Biochemist: The target is listed as primosomal protein N' (replication factor Y), a superfamily II helicase, and this may be just one domain of it: MDALCPVCGQPMSWVSGHFHCDACHGDYQQTALCPDCQQPLQELKACGAVDYFCQNGHGMISKKRVQFTYSPYSEE

The starting nanobody is: QVQLQESGGGLVQPGGSLRLSCAASGTRFRYRHMGWYRQAPGKERELVASILFGGKITYAESVEGRFTISRDNVKNTLYLQMNSLKPEDTAMYYCRDINSNSWGQGTQVTVSS

Computed backbone of the complex, before any changes:
Amino acid sequence: MDALCPVCGQPMSWVSGHFHCDACHGDYQQTALCPDCQQPLQELKACGAVDYFCQNGHGMISKKRVQFTYSPYSEE
Amino acid sequence: QVQLQESGGGLVQPGGSLRLSCAASGTRFRYRHMGWYRQAPGKERELVASILFGGKITYAESVEGRFTISRDNVKNTLYLQMNSLKPEDTAMYYCRDINSNSWGQGTQVTVSS
Repeated sequence: MDALCPVCGQPMSWVSGHFHCDACHGDYQQTALCPDCQQPLQELKACGAVDYFCQNGHGMISKKRVQFTYSPYSEE
Repeated sequence: QVQLQESGGGLVQPGGSLRLSCAASGTRFRYRHMGWYRQAPGKERELVASILFGGKITYAESVEGRFTISRDNVKNTLYLQMNSLKPEDTAMYYCRDINSNSWGQGTQVTVSS
């Protein structure tokens, strides 16, 4: 299980474009960070796949190296 | 707009200590991934330390064991305690709100005898 709640550590569900924690009733958005500099990665979507690119000099980042992080979801 | 203001830099002898502060406004600070970065002359800006929403902390190898990042969500302030300073720590230090890709203007740290 890849998506754990940053507050309580329980698995979260994907709902309507973001993550929801049933245990703490929180809603979270995922941010993909570069493991080398912790800056947000650019998502490159093609042919049903998603690649991750660090615009700060670290190139393409394989999905298994991506640091997926979670913070409170905001619609705006 | 997110605004970040660093302070606490200065000149210090090798082996000394400094504590950097970063005052944040215009953001819901407690919900943000925050970090310290630095840029030495002739080098690229590099991660020093980060503290994410939820509390996960990461340090660059070169500073682990010597620097401590922390945050005060009541005062909306990010800190970097720097101990056992070395000449290679000389750089401009920047506070960053990682979620909004916002940077402070920086505070100079110079380690020299």

Where do they meet?

Structural biologist: On a patch of target strands and loops. The strands supply Y28, T31, L33, Q67 and T69 through P72, and the loops supply P6, V7 and C37 through P40. The nanobody approaches with all three CDRs and some framework. Numbering is sequential along each chain, with no antibody scheme. Every structure and binding effect here is computed rather than measured.

Biochemist: The first step is H33F, in the binder's CDR1. What happens?

Structural biologist: It is strongly disfavored by the calculation. The histidine hydrogen-bonds to the target's T69 and rests against it, whereas the variant has no reliable binding pose. Phenylalanine keeps a flat ring but lacks the nitrogens, so the missing hydrogen bond is a plausible cause, as is the extra bulk.

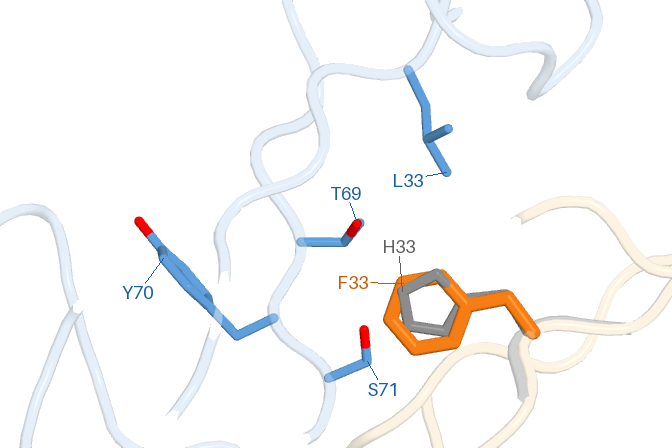
H33F overlaid on the earlier pose near target L33, T69, Y70 and S71, with the old side chain gray, the new one orange and target residues blue. In every panel, a dashed line is a polar contact in that particular model; the discussion ignores those that don't recur across predictions.

Biochemist: What about L52Y, in CDR2?

Structural biologist: That is a large predicted loss. The leucine also lies against the target's T69, and with tyrosine the complex cannot be placed with confidence. A long, rigid ring may not fit the space.

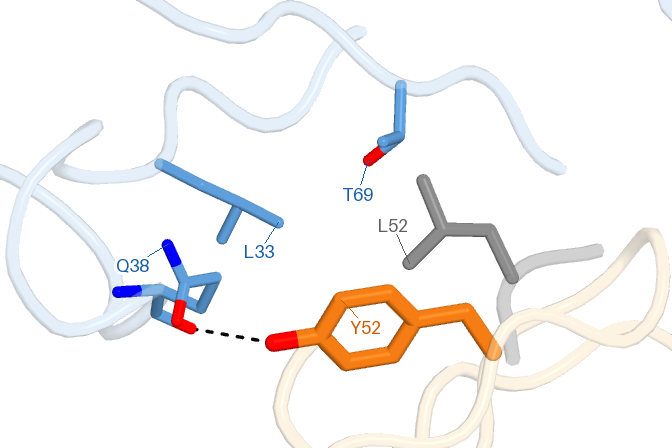
L52Y beside target L33, Q38 and T69.

Biochemist: And L52G at the same position?

Structural biologist: The modelled interface deteriorates sharply, again with no dependable pose. Glycine removes the side chain that meets T69 and makes the backbone more flexible. Taken with tyrosine, this suggests a need for a side chain of moderate size.

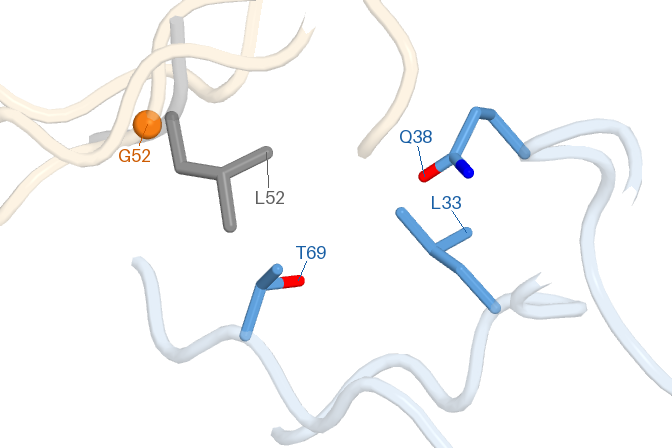
L52G with target L33, Q38 and T69.

Biochemist: Next door in CDR2, how does F53R fare?

Structural biologist: It is predicted to impair binding severely. The phenylalanine nestles among the target's P6, V7, Y28, S71 and P72, a largely nonpolar group that suits an aromatic ring. Arginine yields no convincing pose, perhaps because it trades that ring for a flexible, charged chain with no acidic partner there.

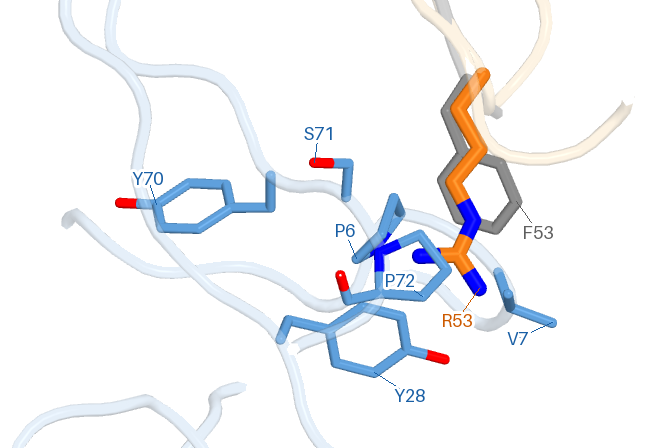
F53R laid onto the earlier pose among target P6, V7, Y28, Y70, S71 and P72.

Biochemist: Moving to CDR3, what does R96I do?

Structural biologist: The prediction is essentially unchanged. Arginine hydrogen-bonds to the target's Q39 and lies along it, while isoleucine makes no consistent contact. Meanwhile the target's P40 loses the binder's I98 and gains its N101. The arginine seems dispensable, or the rearrangement compensates. With no gain, the starting sequence remains the working design.

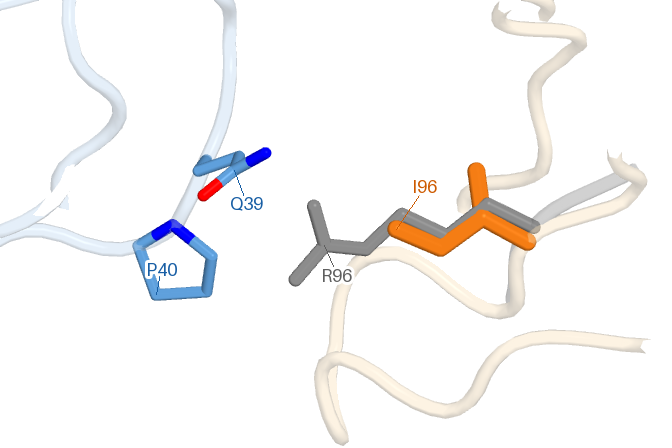
R96I near target Q39 and P40.

Biochemist: Back in CDR1, what comes of H33D?

Structural biologist: A large predicted loss. Histidine's contacts with the target's T69 give way to an uncertain pose. Aspartate could accept a hydrogen bond from threonine, but it is shorter, charged and has no ring, so polarity alone appears insufficient.

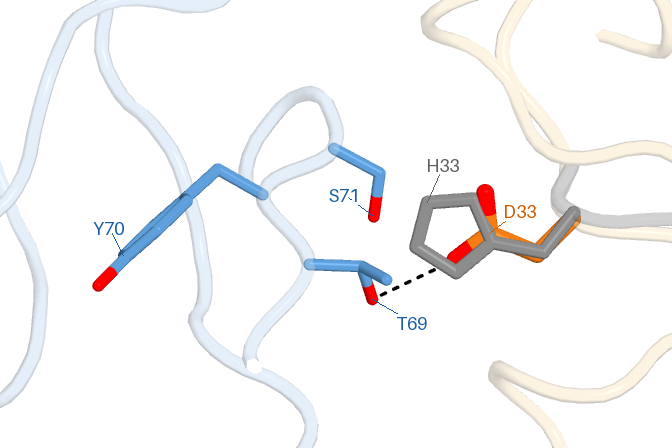
H33D beside target T69, Y70 and S71.

Biochemist: How about I98V, in CDR3?

Structural biologist: It is predicted to weaken binding. Isoleucine spans the target's L33 and P40, while valine keeps only P40. Being one carbon shorter, it probably cannot reach the leucine, and gives up some hydrophobic packing.

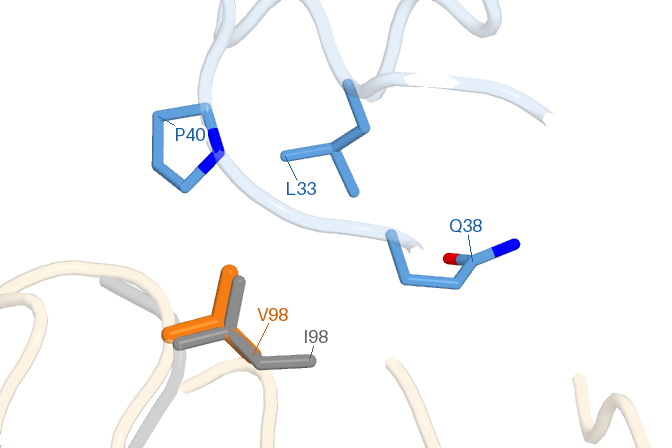
I98V with target L33, Q38 and P40.

Biochemist: What does the calculation make of F53I?

Structural biologist: It strongly disfavors it. No trustworthy pose replaces the ring's fit around the target's V7, Y28 and P72. Isoleucine is hydrophobic too, so the broad, flat shape of phenylalanine probably matters. Aromatic faces pack well against prolines.

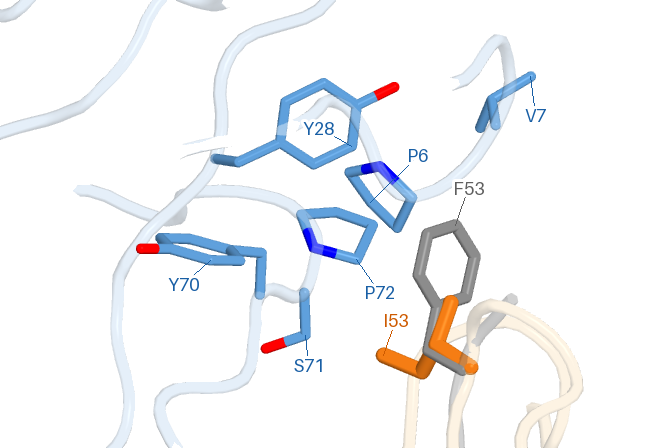
F53I superimposed on the earlier pose, with target P6, V7, Y28, Y70, S71 and P72.

Biochemist: And S50R, at the start of CDR2?

Structural biologist: That substitution is predicted to impair binding greatly. The small serine hydrogen-bonds to the target's Q38, and with arginine no clear binding arrangement emerges. Arginine can donate hydrogen bonds, but it is likely too long to do so from this spot.

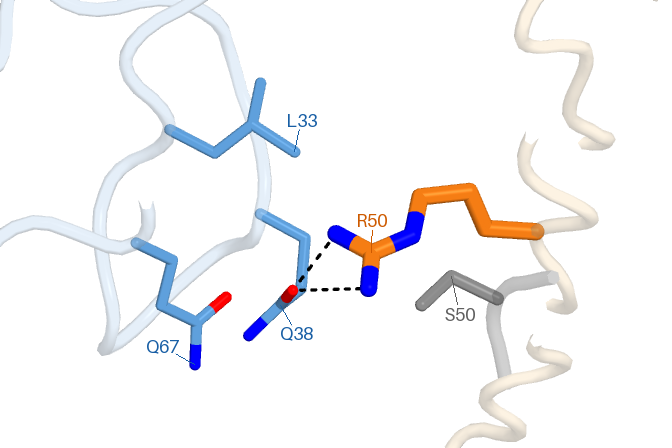
S50R near target L33, Q38 and Q67.

Biochemist: The next step is F53V. How does it turn out?

Structural biologist: The modelled interface deteriorates badly, and the pose is unresolved. Valine offers even less surface than isoleucine to the target's prolines and Y28, which fits the idea that a branched aliphatic group cannot cover what the ring covers.

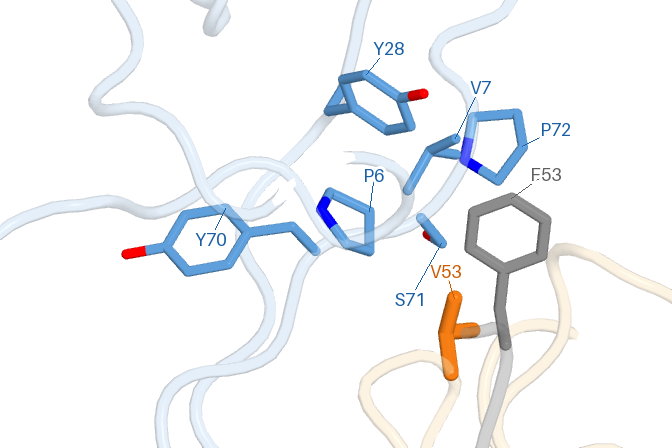
F53V among target P6, V7, Y28, Y70, S71 and P72.

Biochemist: What about H33K?

Structural biologist: It is heavily disfavored by the calculation, with no credible pose to preserve the contacts with the target's T69. Nonpolar, acidic and basic replacements all fare poorly, so I infer that histidine's combination of compact ring and hydrogen bonding is what suits this position.

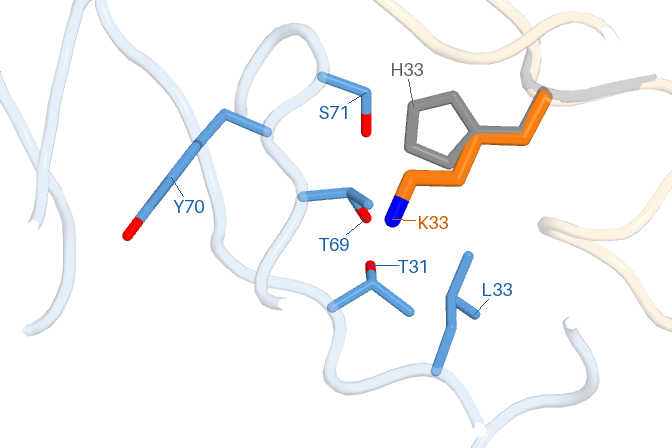
H33K placed on the earlier pose beside target T31, L33, T69, Y70 and S71.

Biochemist: Also in the binder's CDR1, what is the effect of Y31H?

Structural biologist: It is predicted to strengthen binding, and this variant becomes the working design. Tyrosine leans on the target's P72, and the smaller histidine ring does the same. The contacts do not explain the gain.

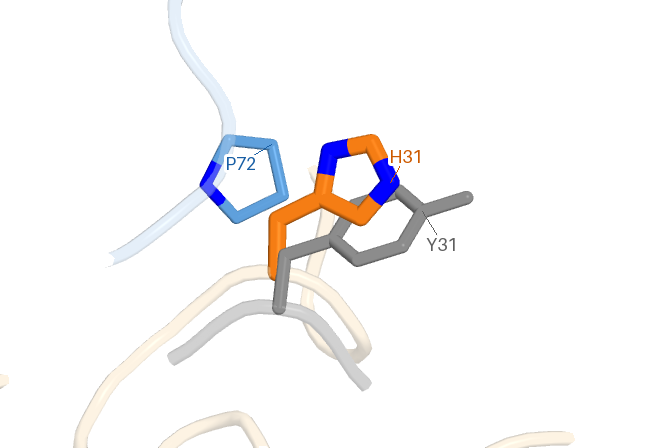
Y31H next to target P72.

Biochemist: With Y31H in place, how does H33D do?

Structural biologist: It is still a large predicted loss. The working design holds the target's T69 through H33, and aspartate again leaves the pose in doubt. The nearby substitution does not appear to relax that requirement.

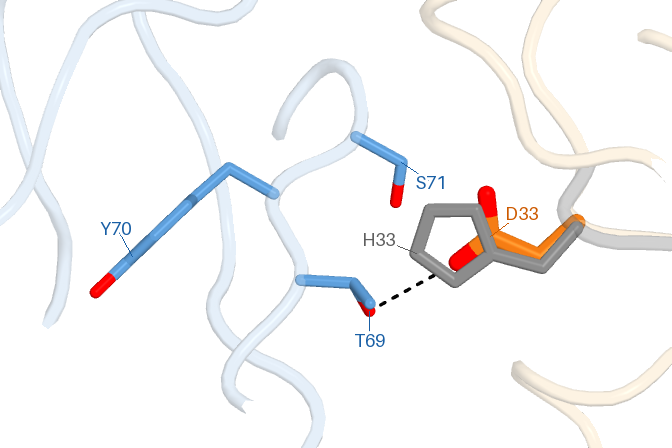
H33D on the Y31H background, with target T69, Y70 and S71.

Biochemist: And F53N?

Structural biologist: It is predicted to weaken binding drastically, leaving no reliable pose. Asparagine's small polar amide is a poor substitute for a ring among the target's P6, V7, Y28 and P72. Every replacement tried here lacks aromatic character, which may be their shared problem, though no other ring is tested.

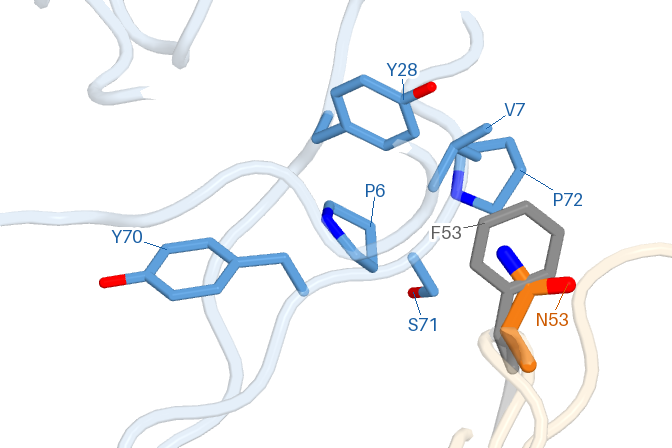
F53N overlaid on the earlier pose, with target P6, V7, Y28, Y70, S71 and P72.

Biochemist: What happens with S50A?

Structural biologist: The calculation strongly disfavors it, and finds no convincing placement for the binder. Alanine is serine without the hydroxyl, so crowding is unlikely and the hydrogen bond to the target's Q38 looks important. Together with arginine, it points to a need for a side chain both small and polar.

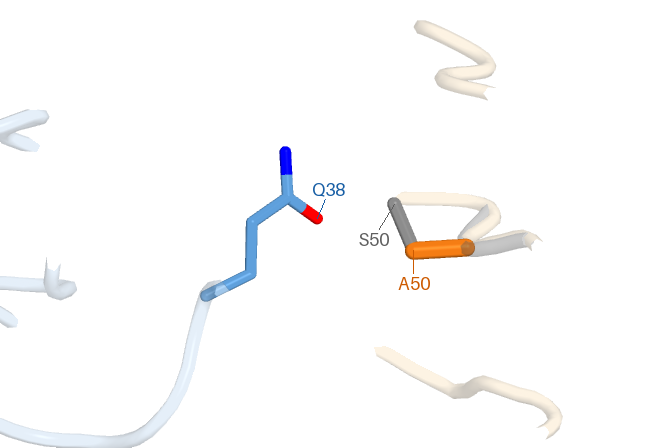
S50A set on the earlier pose beside target Q38.

Biochemist: How does L52I compare with the working design?

Structural biologist: It is a predicted loss, though milder than with tyrosine or glycine. Isoleucine still touches the target's T69, but the binder's I98 loses the target's L33. Branching closer to the backbone may shift the local fit. That same contact disappears with I98V, which supports its importance.

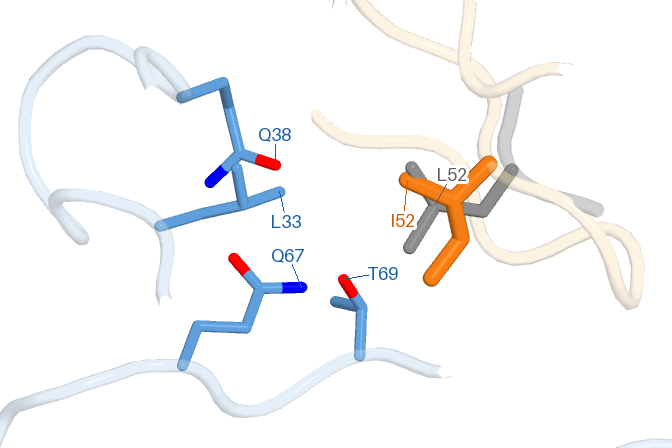
L52I near target L33, Q38, Q67 and T69.

Biochemist: Further along CDR2, what about T58Y?

Structural biologist: The modelled interface deteriorates greatly. In the working design, threonine both touches the target's Q38 and hydrogen-bonds to it. Tyrosine keeps the touch but loses the bond, probably because its hydroxyl sits much farther from the backbone.

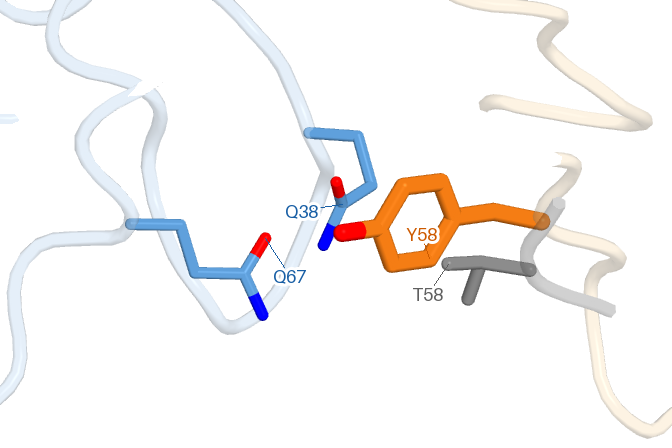
T58Y with target Q38 and Q67.

Biochemist: And R96K, in CDR3?

Structural biologist: It is favored by the calculation and is carried forward. Lysine keeps the hydrogen bond to the target's Q39 without packing against it as arginine does. The binder's framework W103 now meets Q39, and its N101 meets P40. The slimmer side chain may let these neighbors approach. R96I also brings in N101 without a predicted gain, so the advantage may lie in adding contacts while keeping the hydrogen bond and I98's hold on P40.

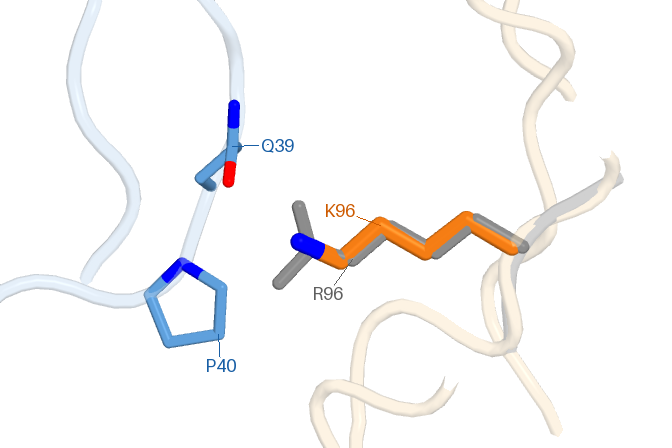
R96K beside target Q39 and P40.

Biochemist: Which design comes out best overall?

Structural biologist: The one carrying Y31H + R96K: QVQLQESGGGLVQPGGSLRLSCAASGTRFRHRHMGWYRQAPGKERELVASILFGGKITYAESVEGRFTISRDNVKNTLYLQMNSLKPEDTAMYYCKDINSNSWGQGTQVTVSS

It is a large predicted gain over the start, although the modelled interface is only moderately confident and real binding is unknown.

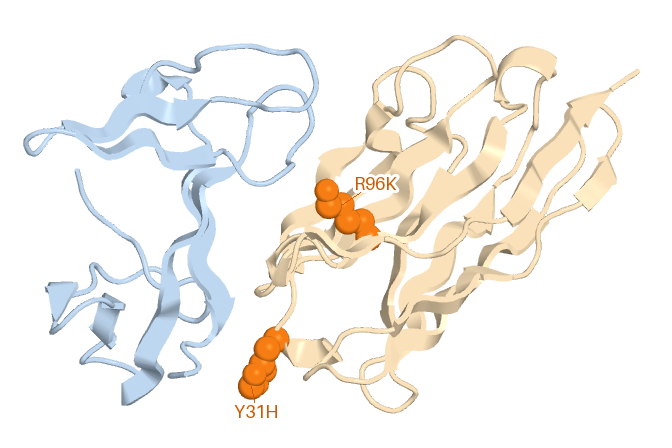
The whole final complex, with the target pale blue, the binder pale orange and the side chains changed by Y31H + R96K as orange spheres.

Biochemist: So what does this target want from a binder?

Structural biologist: The predictions favor two areas of nonpolar packing. The binder's F53 puts an aromatic ring among the target's P6, V7, Y28 and P72, and its I98 is long enough to bridge the target's L33 and P40. Leucine is preferred at binder position 52, although its direct contact with T69 is absent from the final model, so it may partly support its neighbors.

They also favor closely fitted hydrogen bonds: binder H33 to target T69, the short hydroxyl side chains of S50 and T58 to target Q38, and K96 to target Q39. The binder's Y37 bonds to the backbone of target C37 and Q38, its N99 bonds to S71, and its L47 lies against Q38, but no step tests those residues. Binder positions 31 and 96 tolerate change, with histidine and lysine preferred among the residues tried.

The calculations advise against replacing the binder's H33, removing the ring at 53, dropping the hydroxyl at 50, shortening 98, reshaping 52, or putting bulky side chains at 50 or 58.